# Editing an antibody against Exosporium protein C

The target, Exosporium protein C (residues unprefixed): MATLVTGPIENNISGGSRPTQQVSIQIVNSDPTNTSTVLIQGYVLNRTRALYVLQSVSLNPGQVFSQMYFADLNGFEFVFTTSGTAANSTEVSVWGKSSSGQLVTAHRIVLHELTTTAT

The starting antibody Fv (heavy chain H:, light chain L:, each numbered sequentially): VH: QVQLVQSGAEVRKPGASVTVSCKTSGYITVESRVVWVRQAPGQGLEWMGVIFLGPPSTYFAQKFKGRVTLTRDTSTSTVFMELSSLRSDDTAIYYCARPPSDDDEEYEGNALAFWGQGTLVTVSS VL: DIVMTQSPLSLPVTPGEAASISCRSSQSLLYSDGNNYLDWYLQKPGQSPQLLIYLASNRFTGVPHRFSGSGSGTEFTLKISRVEAEDVGVYYCMQSLLVPTFGQGTKVEIK

The two are predicted to dock like this:
């Protein structure tokens, strides 16, 4: 079991709109035989941190999960808790998308940039 | 001011289902949500699940997964909690609760500032 | 899940005395914004829970100043400087850093 965090992502209005309008979450279970479960928590960041996304996903061997979440927010953070036998073979990435569907380069977080929260 | 008004007490037999409603008022933001908490007689508070009122989504504590369904009716500003396959140990008071919205300058965070009056569900043979 | 452990579970008090309730979490509730995501509730007999303290130390609107919250990380305390008869009931801590969880409750009674 591991908890991976993006940390706080700044997304204030610039040029009339926020750069990121949606966040694309990509998850893959690369284990050849075992399953994993990922708890997805999304937080809006205003004066404090408030939960706005809460979803649990089970992934079969080799399964890919892709989901878009609303992110027209001044700040946000995503937290992923992986569990199950294939937890160590389950990878997560986060991608900011503009209103036109273009990638927002500054709001890309791949596995090696996610912070592991350990006890 | 946010108010949460719940439906009245229910009596059910084991194996049946029950639905508790929670009518809520107030402004809806992306973070707006209704949390369900129950309390068995003489016991503590137990977090059951949440339904988000902005982008729709639900999540349930593992203990209740597969037996609890949360839905909403936006035209009446009402959320519904259905608990199926009832057992005698589901006898409890069921509460709906909400944290404050972002436009409330007096308090912050995820704290459950607004609570319904509670709905007693009794499961007996 | 983050486990919340309260002590004591039962607290008989004499009116006018101070009271102290502890709450410990299985992992830190301190977030990078400097806040501890720990709240305190009171459930008076026959009533719904009511919010007392949010973010470890902030009194909710209308809560008397005799209530104070303190602590950081994994250990938190609710203090009542001079207990009054209306303060009887069950006190709960709840963490909201992750999926929320409650402590077991502390029953405060007048002895």
């Amino acid at each position: 079991m591991a908890t991976l965090v993006t940390g706080p992502i700044e997304n204030n209005i610039s040029g009339g709109s926020r750069p990121t309008q949606q966040v694309s979450i990509q998850i893959v279970n690369s284990d050849p035989t075992n399953t994993s479960t990922v708890l997805i928590q999304g937080y809006v960041l205003n004066r404090t941190r408030a939960l706005y996304v809460l979803q649990s996903v089970s992934l079969n061997p080799g399964q890919v999960f892709s989901q878009m979440y609303f992110a027209d927010l001044n700040g946000f953070e995503f937290v992923f808790t992986t569990s199950g036998t294939a937890a160590n073979s389950t990878e997560v990435s986060v991608w900011g998308k503009s209103s036109s569907g273009q990638l927002v380069t500054a709001h890309r977080i791949v596995l090696h940039e996610l912070t592991t929260t350990a006890t | 001011q946010v108010q949460l008004v719940q439906s009245g007490a229910e009596v059910r037999k084991p194996g049946a289902s029950v639905t508790v409603s929670c009518k809520t008022s107030g402004y809806i933001t992306v973070e707006s949500r209704v949390v369900w908490v129950r309390q068995a007689p003489g016991q503590g508070l137990e977090w059951m699940g949440v339904i988000f009122l902005g982008p729709p989504s639900t999540y349930f504590a593992q203990k209740f997964k597969g037996r609890v369904t949360l839905t909403r009716d936006t035209s009446t500003s009402t959320v519904f909690m259905e608990l199926s396959s009832l057992r005698s140990d589901d006898t409890a008071i069921y509460y709906c609760a909400r944290p404050p919205s972002d436009d409330d300058e007096e308090y912050e965070g995820n704290a459950l500032a607004f609570w319904g009056q509670g709905t007693l569900v009794t499961v007996s043979s | 899940d983050i486990v919340m452990t309260q002590s004591p579970l039962s607290l008989p008090v004499t009116p006018g005395e101070a009271a102290s309730i502890s709450c410990r979490s299985s992992q830190s509730l301190l977030y990078s914004d400097g806040n501890n995501y720990l709240d305190w509730y009171l459930q008076k007999p026959g009533q719904s829970p009511q919010l007392l303290i949010y973010l470890a130390s902030n009194r909710f609107t209308g809560v008397p100043h005799r209530f104070s919250g303190s602590g950081s990380g994994t250990e938190f305390t609710l203090k009542i400087s001079r207990v009054e008869a209306e303060d009887v009931g069950v006190y709960y801590c709840m963490q909201s850093l992750l999926v929320p969880t409650f402590g077991q409750g502390t029953k405060v009674e007048i002895k």

All structures and outcomes here are computed rather than measured.

## Step 1: H:D102S

Should the H:D102S variant be considered a downgrade from the starting sequence?

Result: No, it is a predicted upgrade. The aspartate, in CDR-H3, only grazes N46, and the smaller, neutral serine makes no lasting contact with the target. Removing a charge from the edge of the interface may help, but the contacts do not explain the gain. This variant becomes the parent sequence, the one that is edited next.

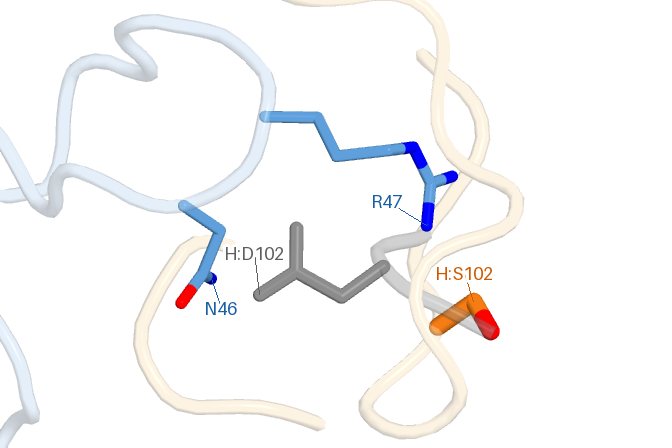
H:D102S near N46 and R47, with the old side chain gray, the new one orange and target residues blue. Throughout, dashed lines are the polar contacts of just the one model drawn; the text counts only contacts that most of the models share.

## Step 2: L:Y31R/L:S32D

Would one expect L:Y31R/L:S32D to bind less well than the parent sequence?

Result: No, much better binding is expected. In CDR-L1, L:Y31 lies against R49 and E77 and hydrogen-bonds to E77, whereas the arginine bonds to Y43. L:S32 only brushes P8, while the aspartate rests on T117. Elsewhere, L:L98 gains contact with L39 and T81, and the H:S102 backbone bonds to R47.

These additions may outweigh two normally repulsive pairings, L:R31 near R49 and L:D32 near E77. Neither edit can be credited alone, and both carry forward.

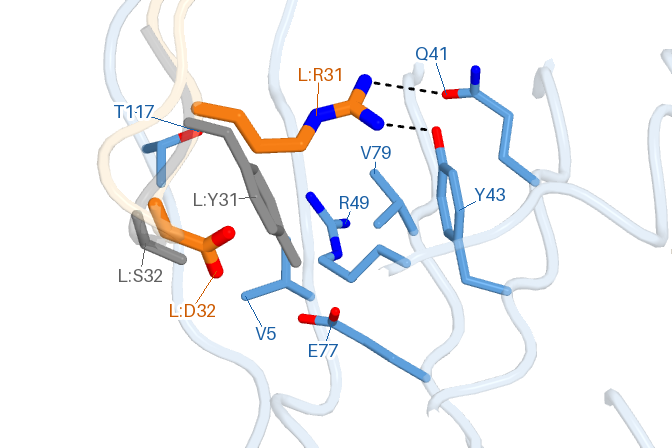
L:Y31R/L:S32D near Y43, R49, E77 and T117, with the old binder overlaid on the new pose.

## Step 3: H:E31R/L:D33I/L:Y37P

Does H:E31R/L:D33I/L:Y37P disrupt association with the target?

Result: Yes, predicted association is severely disrupted. In the parent sequence, H:E31 of CDR-H1 sits against V44 and A50, while CDR-L1 holds R49 through a salt bridge from L:D33 and a hydrogen bond from L:Y37. Isoleucine and proline side chains can supply neither bond, a plausible cost, but the variant cannot be placed reliably on the target. The edits are dropped.

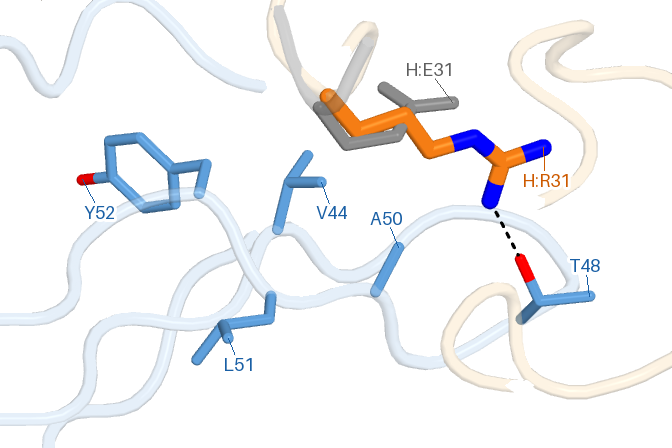
H:E31R near V44, A50 and Y52.

## Step 4: H:P100A/L:R31Y/L:D32R

Is H:P100A/L:R31Y/L:D32R predicted to be the better binder here?

Result: Yes, it is predicted to be better. The restored L:Y31 trades arginine's bond to Y43 for one to E77 and nestles among V5, R49, E77 and V79. L:R32 lies against V5 and L114, replacing aspartate's contact with T117. Both like-charge pairings disappear, which probably helps, although the H:S102 bond to R47 goes too.

In CDR-H3, neither H:P100 nor its alanine replacement keeps in contact with the target, and that edit's contribution is unknown. All three edits join the parent sequence.

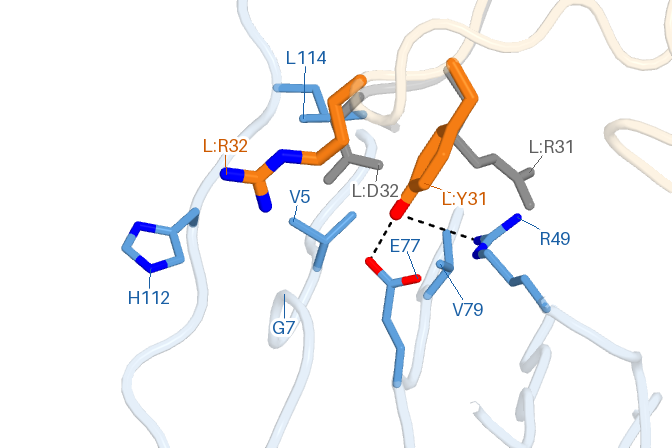
L:R31Y/L:D32R near V5, R49, E77, V79 and L114.

## Step 5: L:R32I

Does L:R32I weaken or strengthen predicted binding?

Result: It greatly weakens predicted binding. Isoleucine keeps the contact with L114 but loses V5. In the heavy chain, H:R33 stops packing against L51, and H:N110 loses its hydrogen bond to the R49 backbone. The shorter, branched side chain may therefore alter how the whole antibody sits. L:R32 stays.

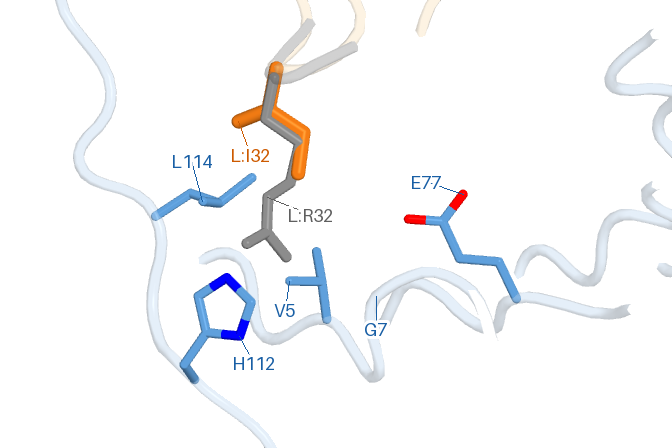
L:R32I near V5, E77 and L114.

## Step 6: H:R33Y

Should H:R33Y count as a downgrade from the parent sequence?

Result: Yes, a large predicted downgrade. The CDR-H1 arginine lies against L51 and hydrogen-bonds to its backbone, while tyrosine hardly reaches that residue. H:N110 also loses its bonds to the R49 and L51 backbone, and H:V30 leaves Y52. New contacts from H:W47 to L54 and H:Y107 to R49 do not compensate, suggesting that the original bonds along this target strand matter more. The edit is discarded.

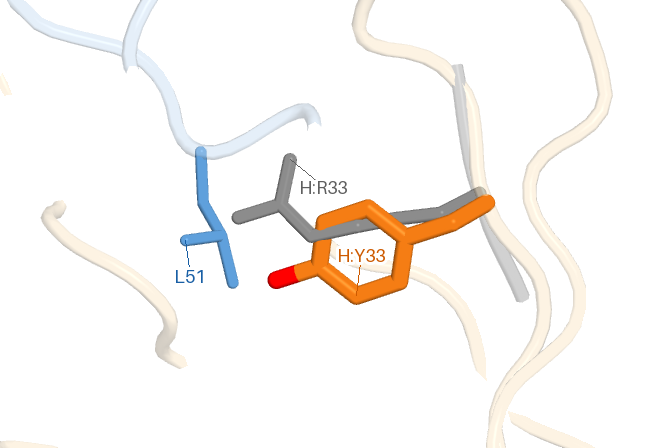
H:R33Y beside L51.

## Step 7: H:V30F/H:R33L/H:Y59N

Would H:V30F/H:R33L/H:Y59N be expected to bind less well than the parent sequence?

Result: Yes, far weaker binding is predicted. In the parent sequence, H:V30 of CDR-H1 fits among V44, Y52, F70 and L73, H:R33 bonds to the L51 backbone, and H:Y59 of CDR-H2 covers L54, Q55 and S56. Phenylalanine may crowd the first patch, leucine lacks arginine's hydrogen-bond donors, and asparagine offers less surface than tyrosine. No dependable complex emerges to show which matters. The parent sequence stands.

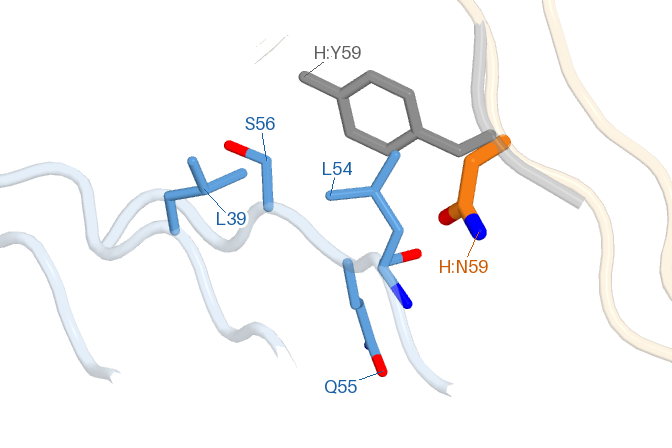
H:Y59N near L54, Q55 and S56, overlaid on the earlier pose.

## Step 8: H:Y59F/L:Y31F/L:V99F

Is H:Y59F/L:Y31F/L:V99F predicted to bind better than the parent sequence?

Result: No, it is predicted to be far worse. H:F59 keeps tyrosine's contacts and adds L39. L:F31 retains V5, R49 and V79 and adds L114, but without a hydroxyl it cannot bond to E77. In CDR-L3, L:V99 rests on L39, which the bulkier phenylalanine only skims.

H:E108 gains contact with T48, but H:N110 loses both bonds to the target backbone and H:R33 its packing against L51. The missing hydrogen bonds are a likely cost, though no single edit can be blamed. None is kept.

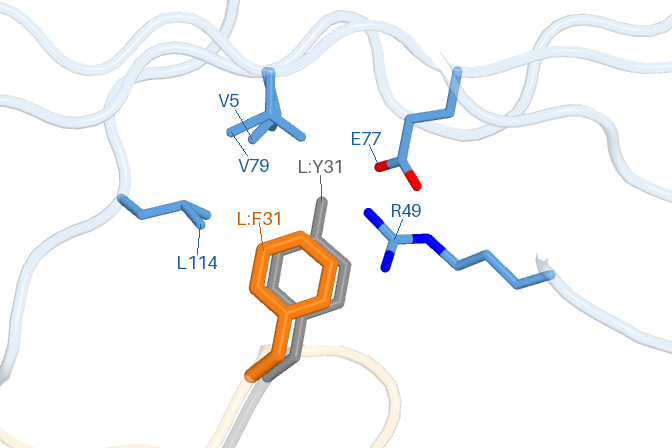
L:Y31F near V5, R49, E77, V79 and L114.

## Step 9: H:Y107H

Does H:Y107H weaken or strengthen predicted binding to the target?

Result: It sharply weakens modelled binding. The CDR-H3 tyrosine rests on T48. Histidine keeps that contact and adds packing and a hydrogen bond with R47, so the local contacts do not explain the drop.

Farther away, L:Y31 and L:R32 both lose V5, L:Y37 shifts its bond to the backbone of R49 and packs against that residue, and the L:L97 backbone gains a bond to Y43. The light chain may be seated less favorably. H:Y107 stays.

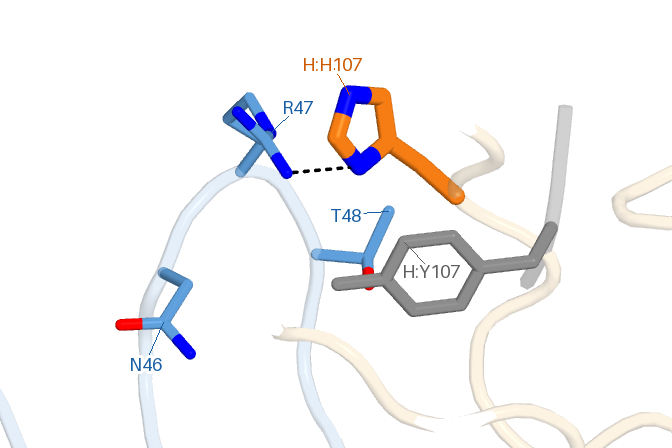
H:Y107H near N46, R47 and T48.

## Step 10: H:V50G

Should H:V50G be regarded as a downgrade?

Result: Yes, the prediction is a steep downgrade. This CDR-H2 valine makes only glancing contact with L54, too little to explain the loss, and the variant's position on the target is uncertain. Glycine removes the side chain and frees the backbone, so valine may be supporting the antibody's own binding surface. It is retained.

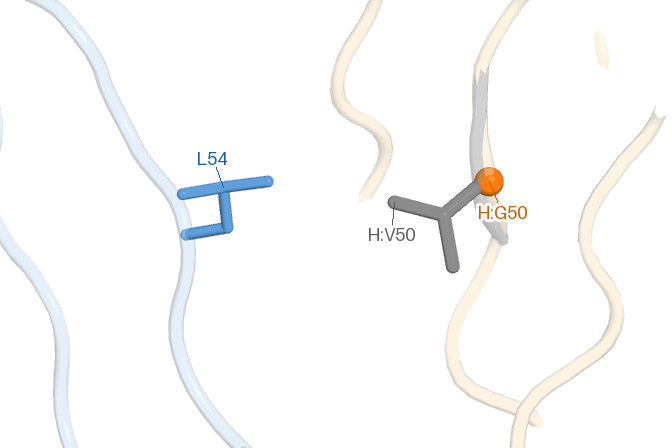
H:V50G near L54, overlaid on the earlier pose.

## Step 11: L:L98F

Does L:L98F disrupt the antibody's association with the target?

Result: Yes, computed association suffers badly. The CDR-L3 leucine sits against L39, whereas phenylalanine only brushes L39, Q41 and T81. Both are hydrophobic, so shape is the likely issue: a rigid ring seems to fit these strands poorly. The parent sequence is unchanged.

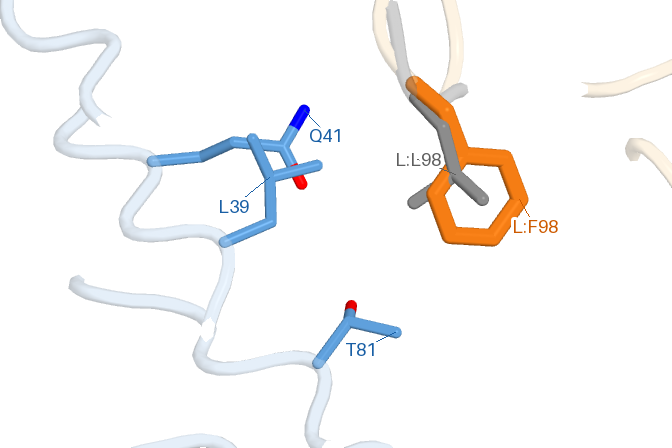
L:L98F near L39, Q41 and T81.

## Step 12: H:V50M/H:T58I/H:Y107F

Is H:V50M/H:T58I/H:Y107F predicted to make a better binder?

Result: No, a much worse one is predicted. In the parent sequence, H:V50 and H:T58 of CDR-H2 lightly touch L54, and H:Y107 meets T48. The edits add bulk near L54 and remove two hydroxyls. Either change could hurt, but without a trustworthy model of the complex the cause stays open. All three are set aside.

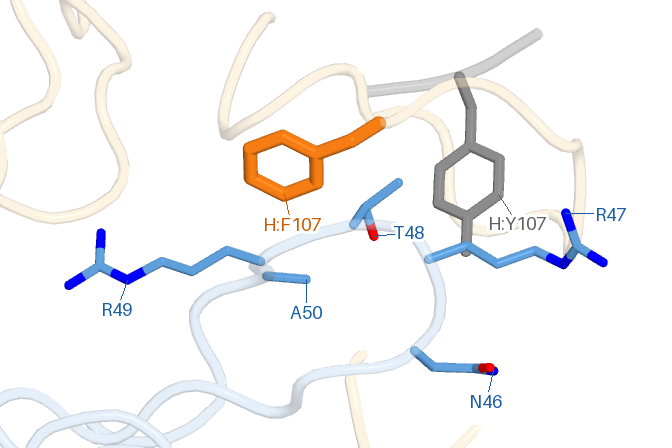
H:Y107F near R47, T48 and R49, overlaid on the earlier pose.

## Step 13: H:E31L/H:Y59M/H:N110W

Does H:E31L/H:Y59M/H:N110W strengthen or weaken modelled binding?

Result: It drastically weakens predicted binding. The edits replace H:E31 against V44 and A50, H:Y59 across L54, Q55 and S56, and H:N110 of CDR-H3, which bonds to the backbone of R49 and L51. Bulky tryptophan is unlikely to reproduce that small amide's paired bonds, though its effect is not isolated and no reliable binding arrangement is found. The edits are not kept.

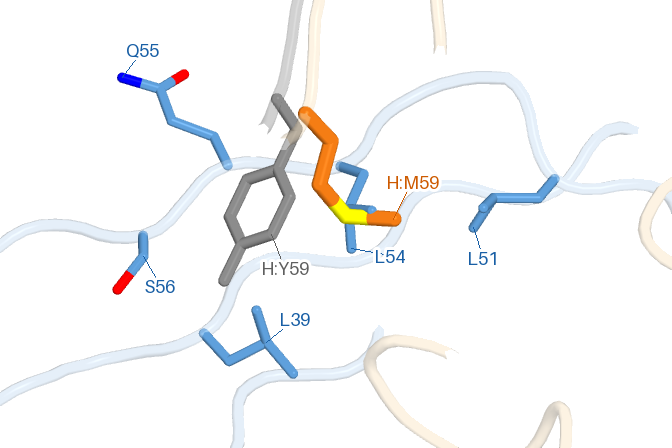
H:Y59M near L39, L54, Q55 and S56, overlaid on the earlier pose.

## Step 14: H:Y59D/L:S96L/L:L97V

Should H:Y59D/L:S96L/L:L97V be considered a downgrade?

Result: No, it is predicted to be essentially a lateral move. H:D59 keeps tyrosine's contacts with L54, Q55 and S56 and adds hydrogen bonds to the side chain and backbone of S56. In CDR-L3, L:L96 grazes Y43 as serine does, and L:V97 preserves a bond to Q41, presumably because it comes from the antibody's backbone.

H:W47 and H:V50 settle against L54, while H:R33 loses packing with L51 and L:Y31 with V5. Gains and losses appear to cancel, and the parent sequence stands.

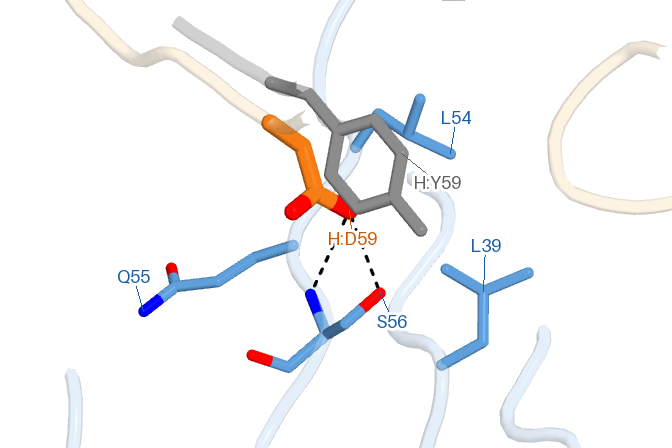
H:Y59D near L39, L54, Q55 and S56.

## Step 15: H:R33K/H:F52V/L:Y37A

Would one expect H:R33K/H:F52V/L:Y37A to bind less well than the parent sequence?

Result: Yes, predicted binding is much weaker. Before the edits, H:R33 bonds to the L51 backbone, H:F52 of CDR-H2 spans L51, Y52 and L54, and L:Y37 bonds to R49. Lysine keeps the charge but lacks arginine's flat array of donors, while valine and alanine each remove a ring. Any of these could contribute, and the variant cannot be positioned with confidence. The edits are dropped.

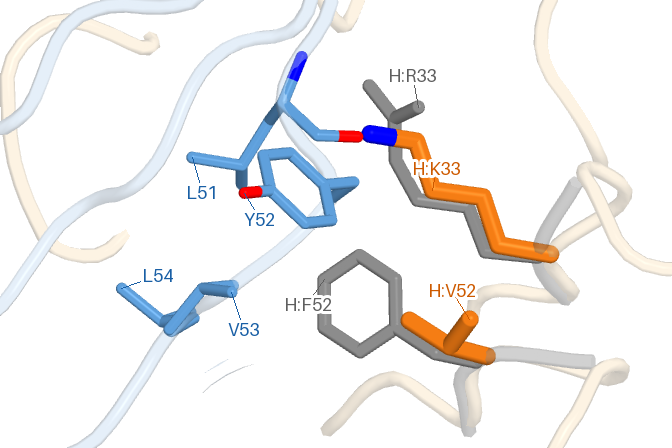
H:R33K/H:F52V near L51, Y52, V53 and L54, overlaid on the earlier pose.

## Which design comes out best?

The design from step 4 is best, with a confidently modelled interface and far better predicted binding than the start. Its net edits are H:P100A/H:D102S/L:S32R.

Its sequence: VH: QVQLVQSGAEVRKPGASVTVSCKTSGYITVESRVVWVRQAPGQGLEWMGVIFLGPPSTYFAQKFKGRVTLTRDTSTSTVFMELSSLRSDDTAIYYCARPASSDDEEYEGNALAFWGQGTLVTVSS VL: DIVMTQSPLSLPVTPGEAASISCRSSQSLLYRDGNNYLDWYLQKPGQSPQLLIYLASNRFTGVPHRFSGSGSGTEFTLKISRVEAEDVGVYYCMQSLLVPTFGQGTKVEIK

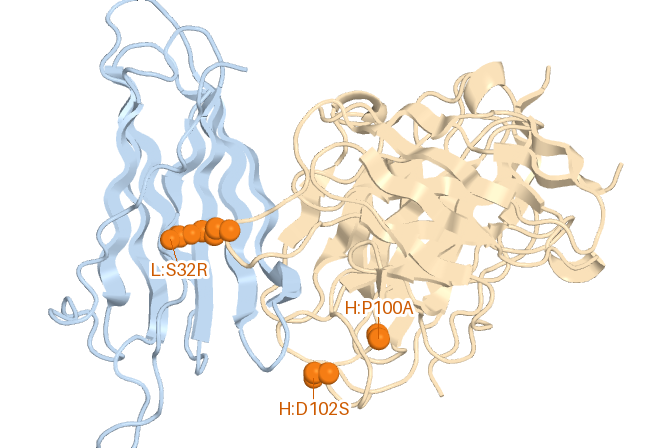
The final complex, with the target pale blue, the binder pale orange and side chains that differ from the start as orange spheres.

## What does this target want from a binder?

The predictions favor hydrogen bonds to the strand backbone at R49 and L51, supplied by arginine H:R33 and the small amide of H:N110. Around these, they favor hydrophobic side chains that fit: compact H:V30 among V44, Y52, F70 and L73, aromatic H:F52 over L51, Y52 and L54, and aliphatic L:L98 and L:V99 on L39. In CDR-L1, the preferred arrangement has L:Y31 bonding to E77, L:Y37 bonding to R49, and the long L:R32 reaching V5 and L114. H:Y59 appears less constrained, since aspartate is tolerated there in one combination.

The clearest edits to avoid are those that fare badly alone: L:R32I, H:R33Y, H:Y107H, H:V50G and L:L98F. The other preferences rest on modelled contacts and combined edits, so they are less certain. Overall, the predictions favor preserving the fit and the bonds along the target strand over adding bulk or hydrophobicity.